# Reading a minibinder interface on a MarR family regulator

The starting design is an 89-residue minibinder aimed at a MarR family transcriptional regulator from Eubacteriales.

Target: MKDEKWLESMEKLGTVRLFSSLYVKKSRKGALTSAQEIDLLFRTALAEEALTPLDLSYAMGIRKNAVSRLIEDLTKKHLVQKIECKKDKRSYYLKITENGKKELDDTYYYYMEPFYELQRNLGEEDFDTLMKLIQKANDSAMDKK

Starting binder: MKKIKLKKSDLEKLKLPEIGKGKLYKIKSKELGVVIYVFVIRNKKGEYEVNVLVRDRKTKKTVSLYEGPLTTKEEIEELINRAIEKLFE

The predicted pose of the binder on its target:
């Protein structure tokens, strides 16, 4: 028999799932690029300094081999190109191509529109608090590894 | 007293998205020593939702402002300039 705390926890989990369904887009079926590929493109396009796979692994919170697979796929699609590091031939950094910029622009609305809706629905203060708490939770989980 | 504003030629690089679309802009201003990121979408009503992030290239001080709904390019330009002014306060 479930106790009251277990029932409350299941209700909260359902609330989180509803939030995800409302505000977080999954990869668009049939699209050229996945959600993770768009995240990588976004970071590459906007970085002031060129990003390496290690930089991306840290920023995206995924393993370096997963980053490598995303980069290979994006390279095959001509959305990014690898630039050899002058001092370390075993590493490279990424540069977004013109096709990559177009892909990013073509998909940006789909992934970001619900996030803007969230900002509007909560207002700036509550939105900032939510993001800070999510980051705190993420940092705690990553610190255990 | 001199206002801290982005040059008109830099603002002309903002080609606003079509209805139901979004666009990302990265504008470097050598005169102001900043990099400006403008993240814009245009909803089904033709209104804009905008985030602006301005970073001082030397100090790395950063300001981020959000505003929506906006209806004109001029409002977006005013948001950008307000973020720049706040950076230098």
């Amino acid at each position: 028999m479930k106790d009251e705390k277990w029932l409350e926890s299941m209700e909260k989990l359902g609330t989180v799932r509803l939030f995800s369904s409302l505000y977080v887009k999954k990869s668009r079926k049939g699209a050229l690029t996945s959600a993770q590929e768009i995240d990588l493109l976004f970071r590459t396009a906007l970085a002031e300094e060129a990003l390496t796979p290690l930089d991306l692994s840290y920023a995206m919170g995924i393993r370096k081999n997963a980053v490598s697979r995303l980069i290979e796929d994006l390279t095959k699609k001509h959305l990014v190109q690898k630039i050899e590091c002058k001092k370390d031939k075993r590493s490279y950094y990424l540069k977004i191509t013109e096709n990559g910029k177009k892909e990013l622009d073509d998909t940006y609305y789909y992934y970001m529109e619900p996030f803007y809706e969230l900002q509007r629905n909560l207002g700036e203060e509550d939105f900032d608090t939510l993001m800070k708490l999510i980051q705190k939770a993420n940092d705690s989980a990553m610190d255990k590894k | 007293m001199k206002k801290i504003k982005l040059k008109k030629s830099d603002l002309e690089k903002l080609k606003l998205p079509e209805i139901g679309k979004g666009k990302l802009y990265k504008i470097k201003s050598k005169e102001l020593g900043v990099v400006i990121y403008v993240f814009v979408i245009r909803n089904k009503k033709g209104e804009y939702e905008v985030n602006v992030l301005v970073r001082d290239r030397k100090t790395k001080k950063t300001v981020s402002l959000y505003e929506g709904p906006l209806t004109t390019k001029e409002e977006i330009e005013e948001l950008i300039n307000r973020a720049i002014e706040k950076l230098f306060e």

The binder lays four strands against a mostly helical site. Its Leu24 and Phe39 share the target's Phe42 and Tyr108, while its Lys23 and Glu49 form salt bridges with the target's Asp105 and Arg120. All structures and outcomes here are computed, and none has been confirmed by experiment.

Each variant changes the binder and is compared with the incumbent, the best design so far.

## Variant 1

Q: Strand 1's Gly22 grazes the target, while Leu24 packs against target Phe42, Leu104 and Tyr108. What is the expected effect of p.Gly22Pro and p.Leu24Ile?

A: They are expected to enhance binding, and both carry forward. Pro22 rests on target Tyr108, and Ile24 keeps leucine's partners while adding a backbone hydrogen bond to target Asp105. Branched isoleucine may suit the strand, though either change could be responsible.

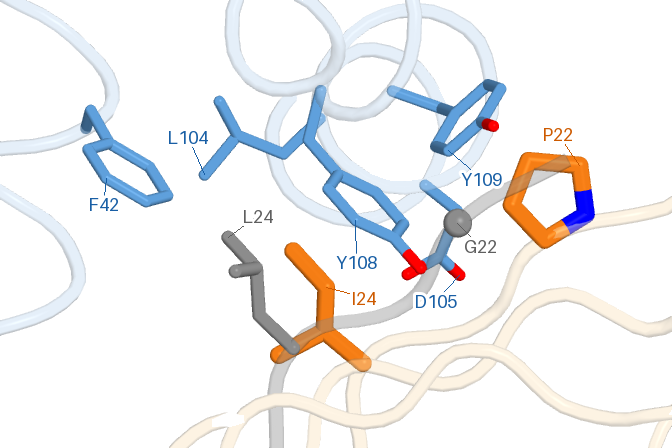
Changes p.Leu24Ile and p.Gly22Pro beside target Phe42, Leu104, Asp105 and Tyr108, with old side chains gray, new ones orange and target residues blue. These views use one predicted model apiece and draw its polar contacts as dashes; a bond that most other predictions lack is treated as absent in the text.

## Variant 2

Q: Pro22 touches target Tyr108, and Lys23 pairs with target Asp105. What happens to binding with p.Pro22Ile and p.Lys23Asp?

A: Predicted binding decreases sharply, and no reliable pose emerges. Putting a negative charge opposite Asp105 is a plausible cause.

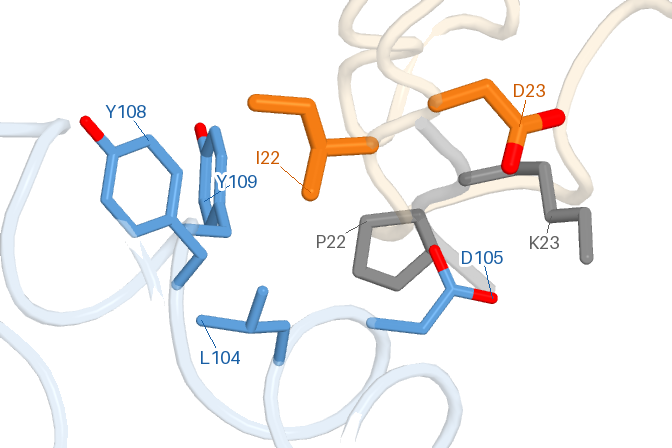
Changes p.Pro22Ile and p.Lys23Asp near target Asp105 and Tyr108.

## Variant 3

Q: Lys23 bridges to target Asp105, and strand 2's Val35 brushes target Glu48. Is p.Lys23Arg with p.Val35Glu a downgrade?

A: Yes, a large predicted downgrade, with the binder's placement uncertain. Arginine preserves the charge but may fit poorly, or Glu35 may repel Glu48.

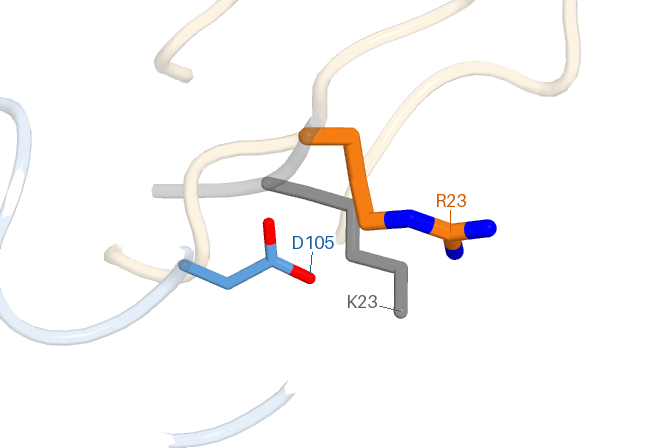
Change p.Lys23Arg beside target Asp105.

## Variant 4

Q: Pro22 contacts target Tyr108; strand 4's Tyr66 lies against target Tyr116 and Gln119 and hydrogen-bonds to Arg120. True or false: p.Pro22Gly with p.Tyr66Phe binds less tightly?

A: False; predicted binding is roughly equal, so the incumbent stays. Gly22 makes little contact, while Phe66 packs against all three of tyrosine's partners and gains a backbone hydrogen bond to target Glu124. The hydroxyl seems dispensable.

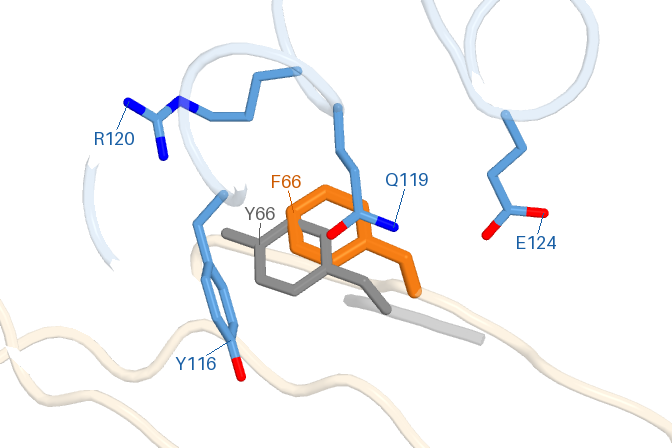
Change p.Tyr66Phe among target Tyr116, Gln119, Arg120 and Glu124.

## Variant 5

Q: Strand 2's Val40 makes a backbone hydrogen bond to target Tyr108, and loop residue Thr71 has no lasting target contact. Would binding suffer with p.Val40Ile and p.Thr71Lys?

A: No, it is predicted to improve, and both join the incumbent. Ile40 keeps the bond and Lys71 finds no steady partner, so the contacts leave this gain unexplained.

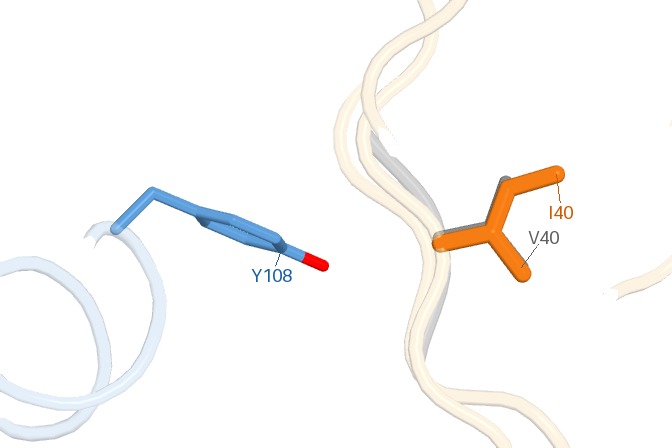
Change p.Val40Ile beside target Tyr108.

## Variant 6

Q: Strand 2's Tyr37 packs against target Leu46 and hydrogen-bonds to its backbone; strand 4's Leu65 skims target Glu124. What should we expect from p.Tyr37Glu and p.Leu65Thr?

A: They are expected to diminish binding greatly, leaving no trustworthy pose. Glutamate probably covers hydrophobic Leu46 poorly compared with a ring.

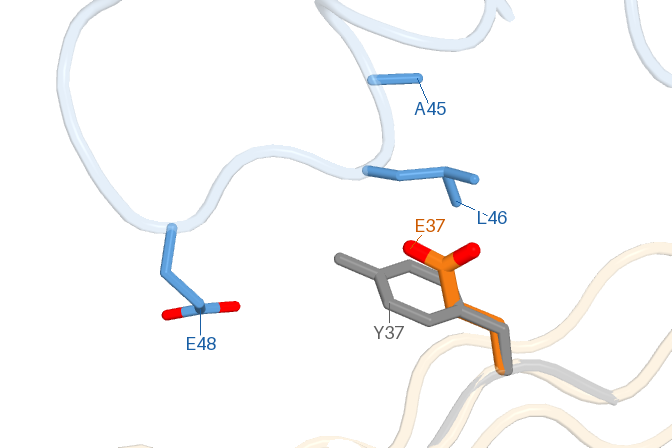
Change p.Tyr37Glu near target Ala45, Leu46 and Glu48, with the variant laid onto the earlier design's pose.

## Variant 7

Q: Pro22 meets target Tyr108, and Ile24 nestles among target Phe42, Leu104 and Tyr108. How does binding respond to p.Pro22Lys and p.Ile24Ala?

A: Predicted binding falls steeply, and the complex cannot be modelled confidently. Alanine may be too small to fill this hydrophobic patch, although Lys22 could contribute.

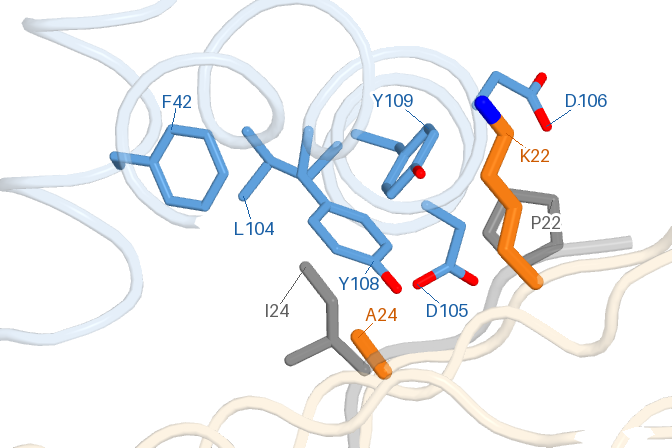
Changes p.Ile24Ala and p.Pro22Lys near target Phe42, Leu104 and Tyr108, with the variant laid onto the earlier design's pose.

## Variant 8

Q: Strand 2's Ile41 touches target Tyr109 and makes a backbone hydrogen bond to Tyr108; Tyr66 contacts target Tyr116, Gln119 and Arg120. Should p.Ile41His with p.Tyr66Phe be considered a downgrade?

A: No, it is a predicted upgrade and becomes the incumbent. His41 keeps isoleucine's contacts, while Phe66 retains the packing but loses the Arg120 hydrogen bond. Histidine's ring may suit Tyr109, but neither change is tested alone.

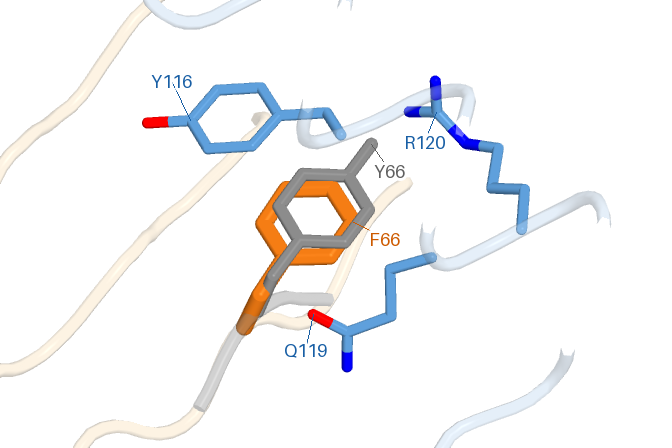
Change p.Tyr66Phe beside target Tyr116, Gln119 and Arg120.

## Variant 9

Q: Pro22 leans on target Tyr108 and Tyr109; strand 3's Glu49 hydrogen-bonds to target Tyr109 and pairs with Arg120. True or false: p.Pro22Gly with p.Glu49Asp weakens binding?

A: False; the variant is predicted to bind more tightly, and both changes are kept. Gly22 gives up packing, but Asp49 preserves glutamate's contacts and adds target Tyr116. Binder Gly68 also gains a backbone hydrogen bond to Arg120. The shorter acid may allow a closer fit.

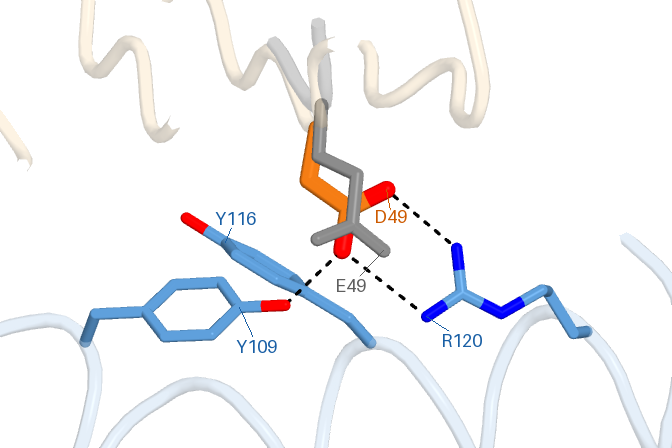
Change p.Glu49Asp among target Tyr109, Tyr116 and Arg120.

## Variant 10

Q: Strand 2's Phe39 packs against target Phe42, Leu46 and Tyr108, and Ile40's backbone bonds to that tyrosine. Would p.Phe39Tyr and p.Ile40Val hurt binding?

A: Yes, predicted binding suffers badly. Val40 keeps the backbone bond, but Tyr39 loses Leu46. A hydroxyl may be unwelcome in this largely nonpolar spot.

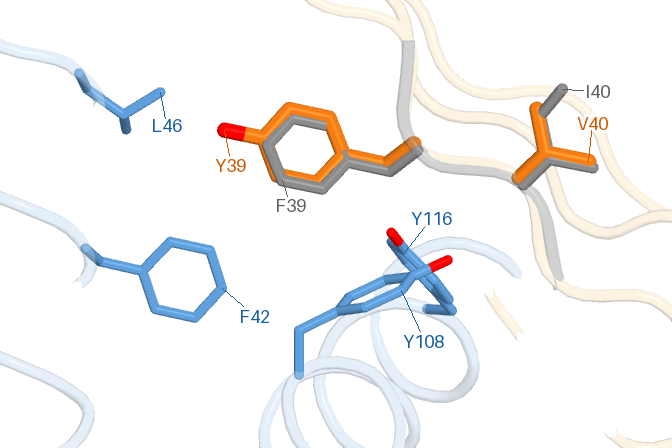
Changes p.Phe39Tyr and p.Ile40Val near target Phe42, Leu46 and Tyr108.

## Variant 11

Q: Loop residue Lys15 has no regular target partner, and strand 3's Asn51 rests on target Tyr116. What effect is expected from p.Lys15Glu and p.Asn51Glu?

A: Essentially none is expected, and the incumbent remains. Glu51 adds a hydrogen bond to Tyr116 while binder Asp49 stops packing there, perhaps an even trade.

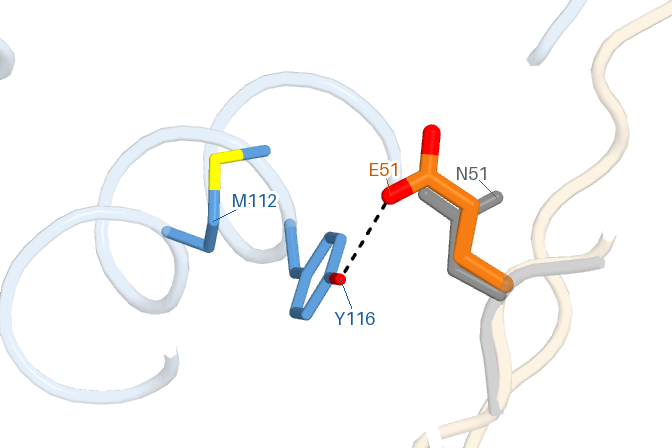
Change p.Asn51Glu beside target Met112 and Tyr116.

## Variant 12

Q: Gly22 grazes target Asp105 and Tyr108, while Phe39 sits among target Phe42, Leu46 and Tyr108. What happens with p.Gly22Met and p.Phe39Trp?

A: Predicted binding drops heavily, with no dependable pose. Enlarging two side chains around Tyr108 may crowd the interface.

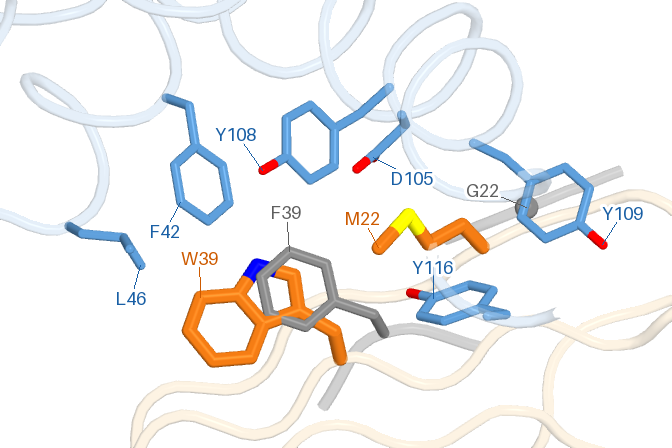
Changes p.Phe39Trp and p.Gly22Met near target Phe42, Leu46, Asp105 and Tyr108.

## Variant 13

Q: Phe39 covers target Phe42, Leu46 and Tyr108, and Phe66 covers target Tyr116, Gln119 and Arg120. Is p.Phe39Gln with p.Phe66Leu a step down?

A: Yes, it is a predicted downgrade. Gln39 loses Leu46, and Leu66 loses Arg120 while gaining a backbone hydrogen bond to Gln119. Removing two rings probably thins the packing.

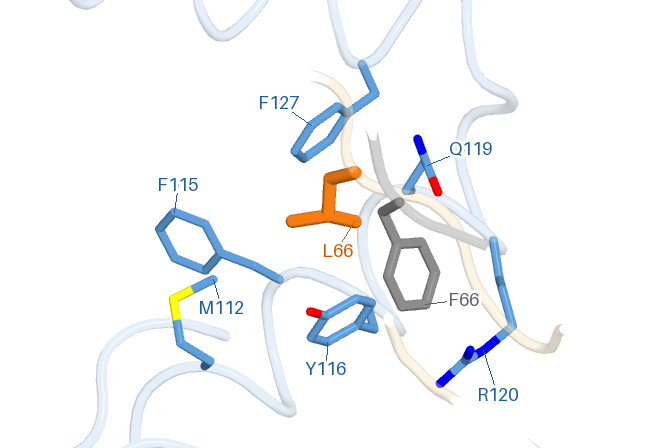
Change p.Phe66Leu near target Tyr116, Gln119 and Arg120.

## Variant 14

Q: Phe39 contacts target Phe42, Leu46 and Tyr108, next to Ile40's backbone bond. True or false: p.Phe39Tyr with p.Ile40Phe binds less tightly?

A: True, much less tightly in the prediction. Both positions keep their contacts, but binder Gly68 and Lys86 lose their links to target Arg120 and Glu124. Tyr39 features in two large losses, casting suspicion on its hydroxyl, though lost Leu46 packing cannot explain both.

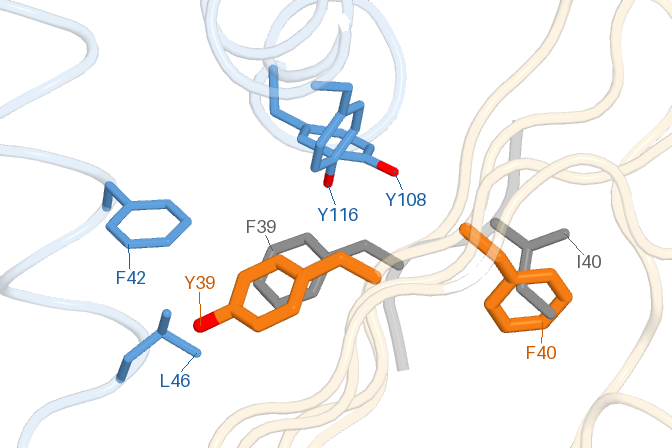
Changes p.Phe39Tyr and p.Ile40Phe near target Phe42, Leu46 and Tyr108.

## Variant 15

Q: Ile24 fills the space by target Phe42, Leu104 and Tyr108, and His41 lies against target Tyr109. Would binding suffer with p.Ile24Glu and p.His41Trp?

A: Yes, it is predicted to suffer severely, and no convincing pose is found. Burying a charge at position 24 is probably costly, and tryptophan may be too bulky at 41.

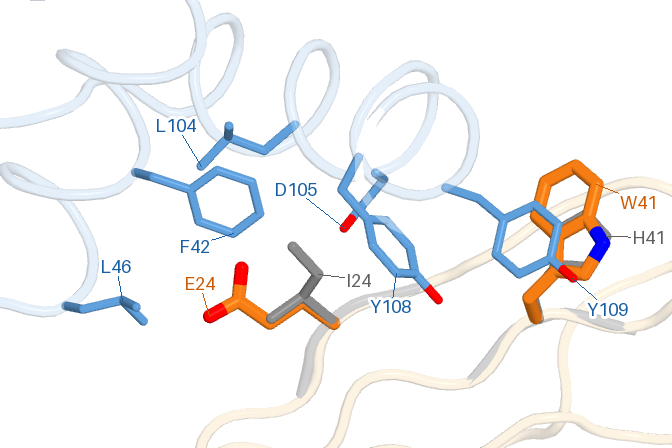
Changes p.Ile24Glu and p.His41Trp near target Phe42, Leu104, Tyr108 and Tyr109, with the variant laid onto the earlier design's pose.

## Variant 16

Q: Ile40 and His41 make backbone hydrogen bonds to target Tyr108, and His41 touches target Tyr109. What is the expected effect of p.Ile40Val and p.His41Phe?

A: Binding is expected to be about the same, so neither is adopted. The contacts persist, suggesting that either ring serves at 41. Val40's apparent harmlessness here further implicates Tyr39 in variant 10.

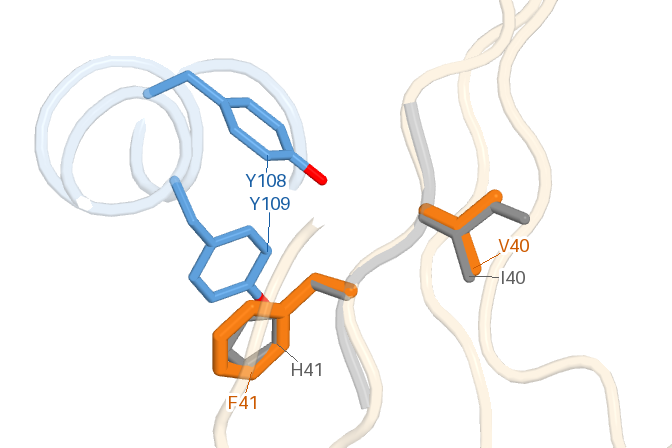
Changes p.His41Phe and p.Ile40Val beside target Tyr108 and Tyr109.

## Variant 17

Q: Strand 3's Arg55 hydrogen-bonds to the backbone of target Leu46, and strand 4's Lys60 brushes target Glu48. What becomes of binding with p.Arg55Lys and p.Lys60Ala?

A: Predicted binding stays put, as does the incumbent. Lys55 supplies the same bond, and Ala60 gives up only a marginal contact, which probably mattered little.

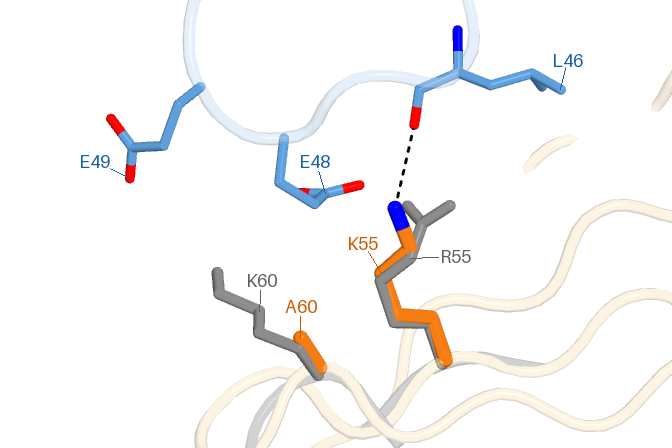
Changes p.Arg55Lys and p.Lys60Ala near target Leu46 and Glu48.

## What the target wants

The best design is variant 9, with a confidently modelled interface and far better predicted binding than the start. It carries p.Leu24Ile, p.Val40Ile, p.Ile41His, p.Glu49Asp, p.Tyr66Phe and p.Thr71Lys.

Final binder: MKKIKLKKSDLEKLKLPEIGKGKIYKIKSKELGVVIYVFIHRNKKGEYDVNVLVRDRKTKKTVSLFEGPLKTKEEIEELINRAIEKLFE

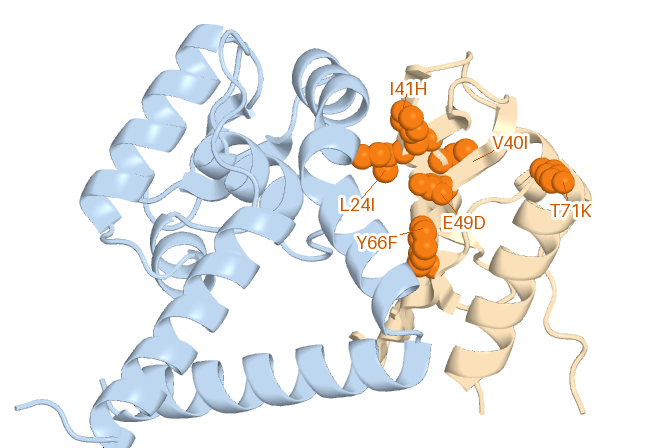
The final complex, with the target pale blue, the binder pale orange and side chains that differ from the start shown as orange spheres.

Because changes come in pairs, individual preferences are inferred. The predictions favor hydrophobic binder residues over the target's Phe42, Leu46, Leu104 and Tyr108: isoleucine at 24, tyrosine's ring at 37 and phenylalanine at 39. Binder positions 40 and 41 supply backbone bonds to target Tyr108, with valine or isoleucine at 40 and histidine or phenylalanine at 41. Another ring, at 66, covers target Tyr116 and Gln119.

Around this packing, the predictions favor complementary charges: binder Lys23 opposite target Asp105, and binder Asp49 opposite target Arg120. They argue against acids at binder positions 23, 24, 35 and 37, alanine at 24, side chains larger than proline at 22, tryptophan at 41, and tyrosine, tryptophan or glutamine at 39.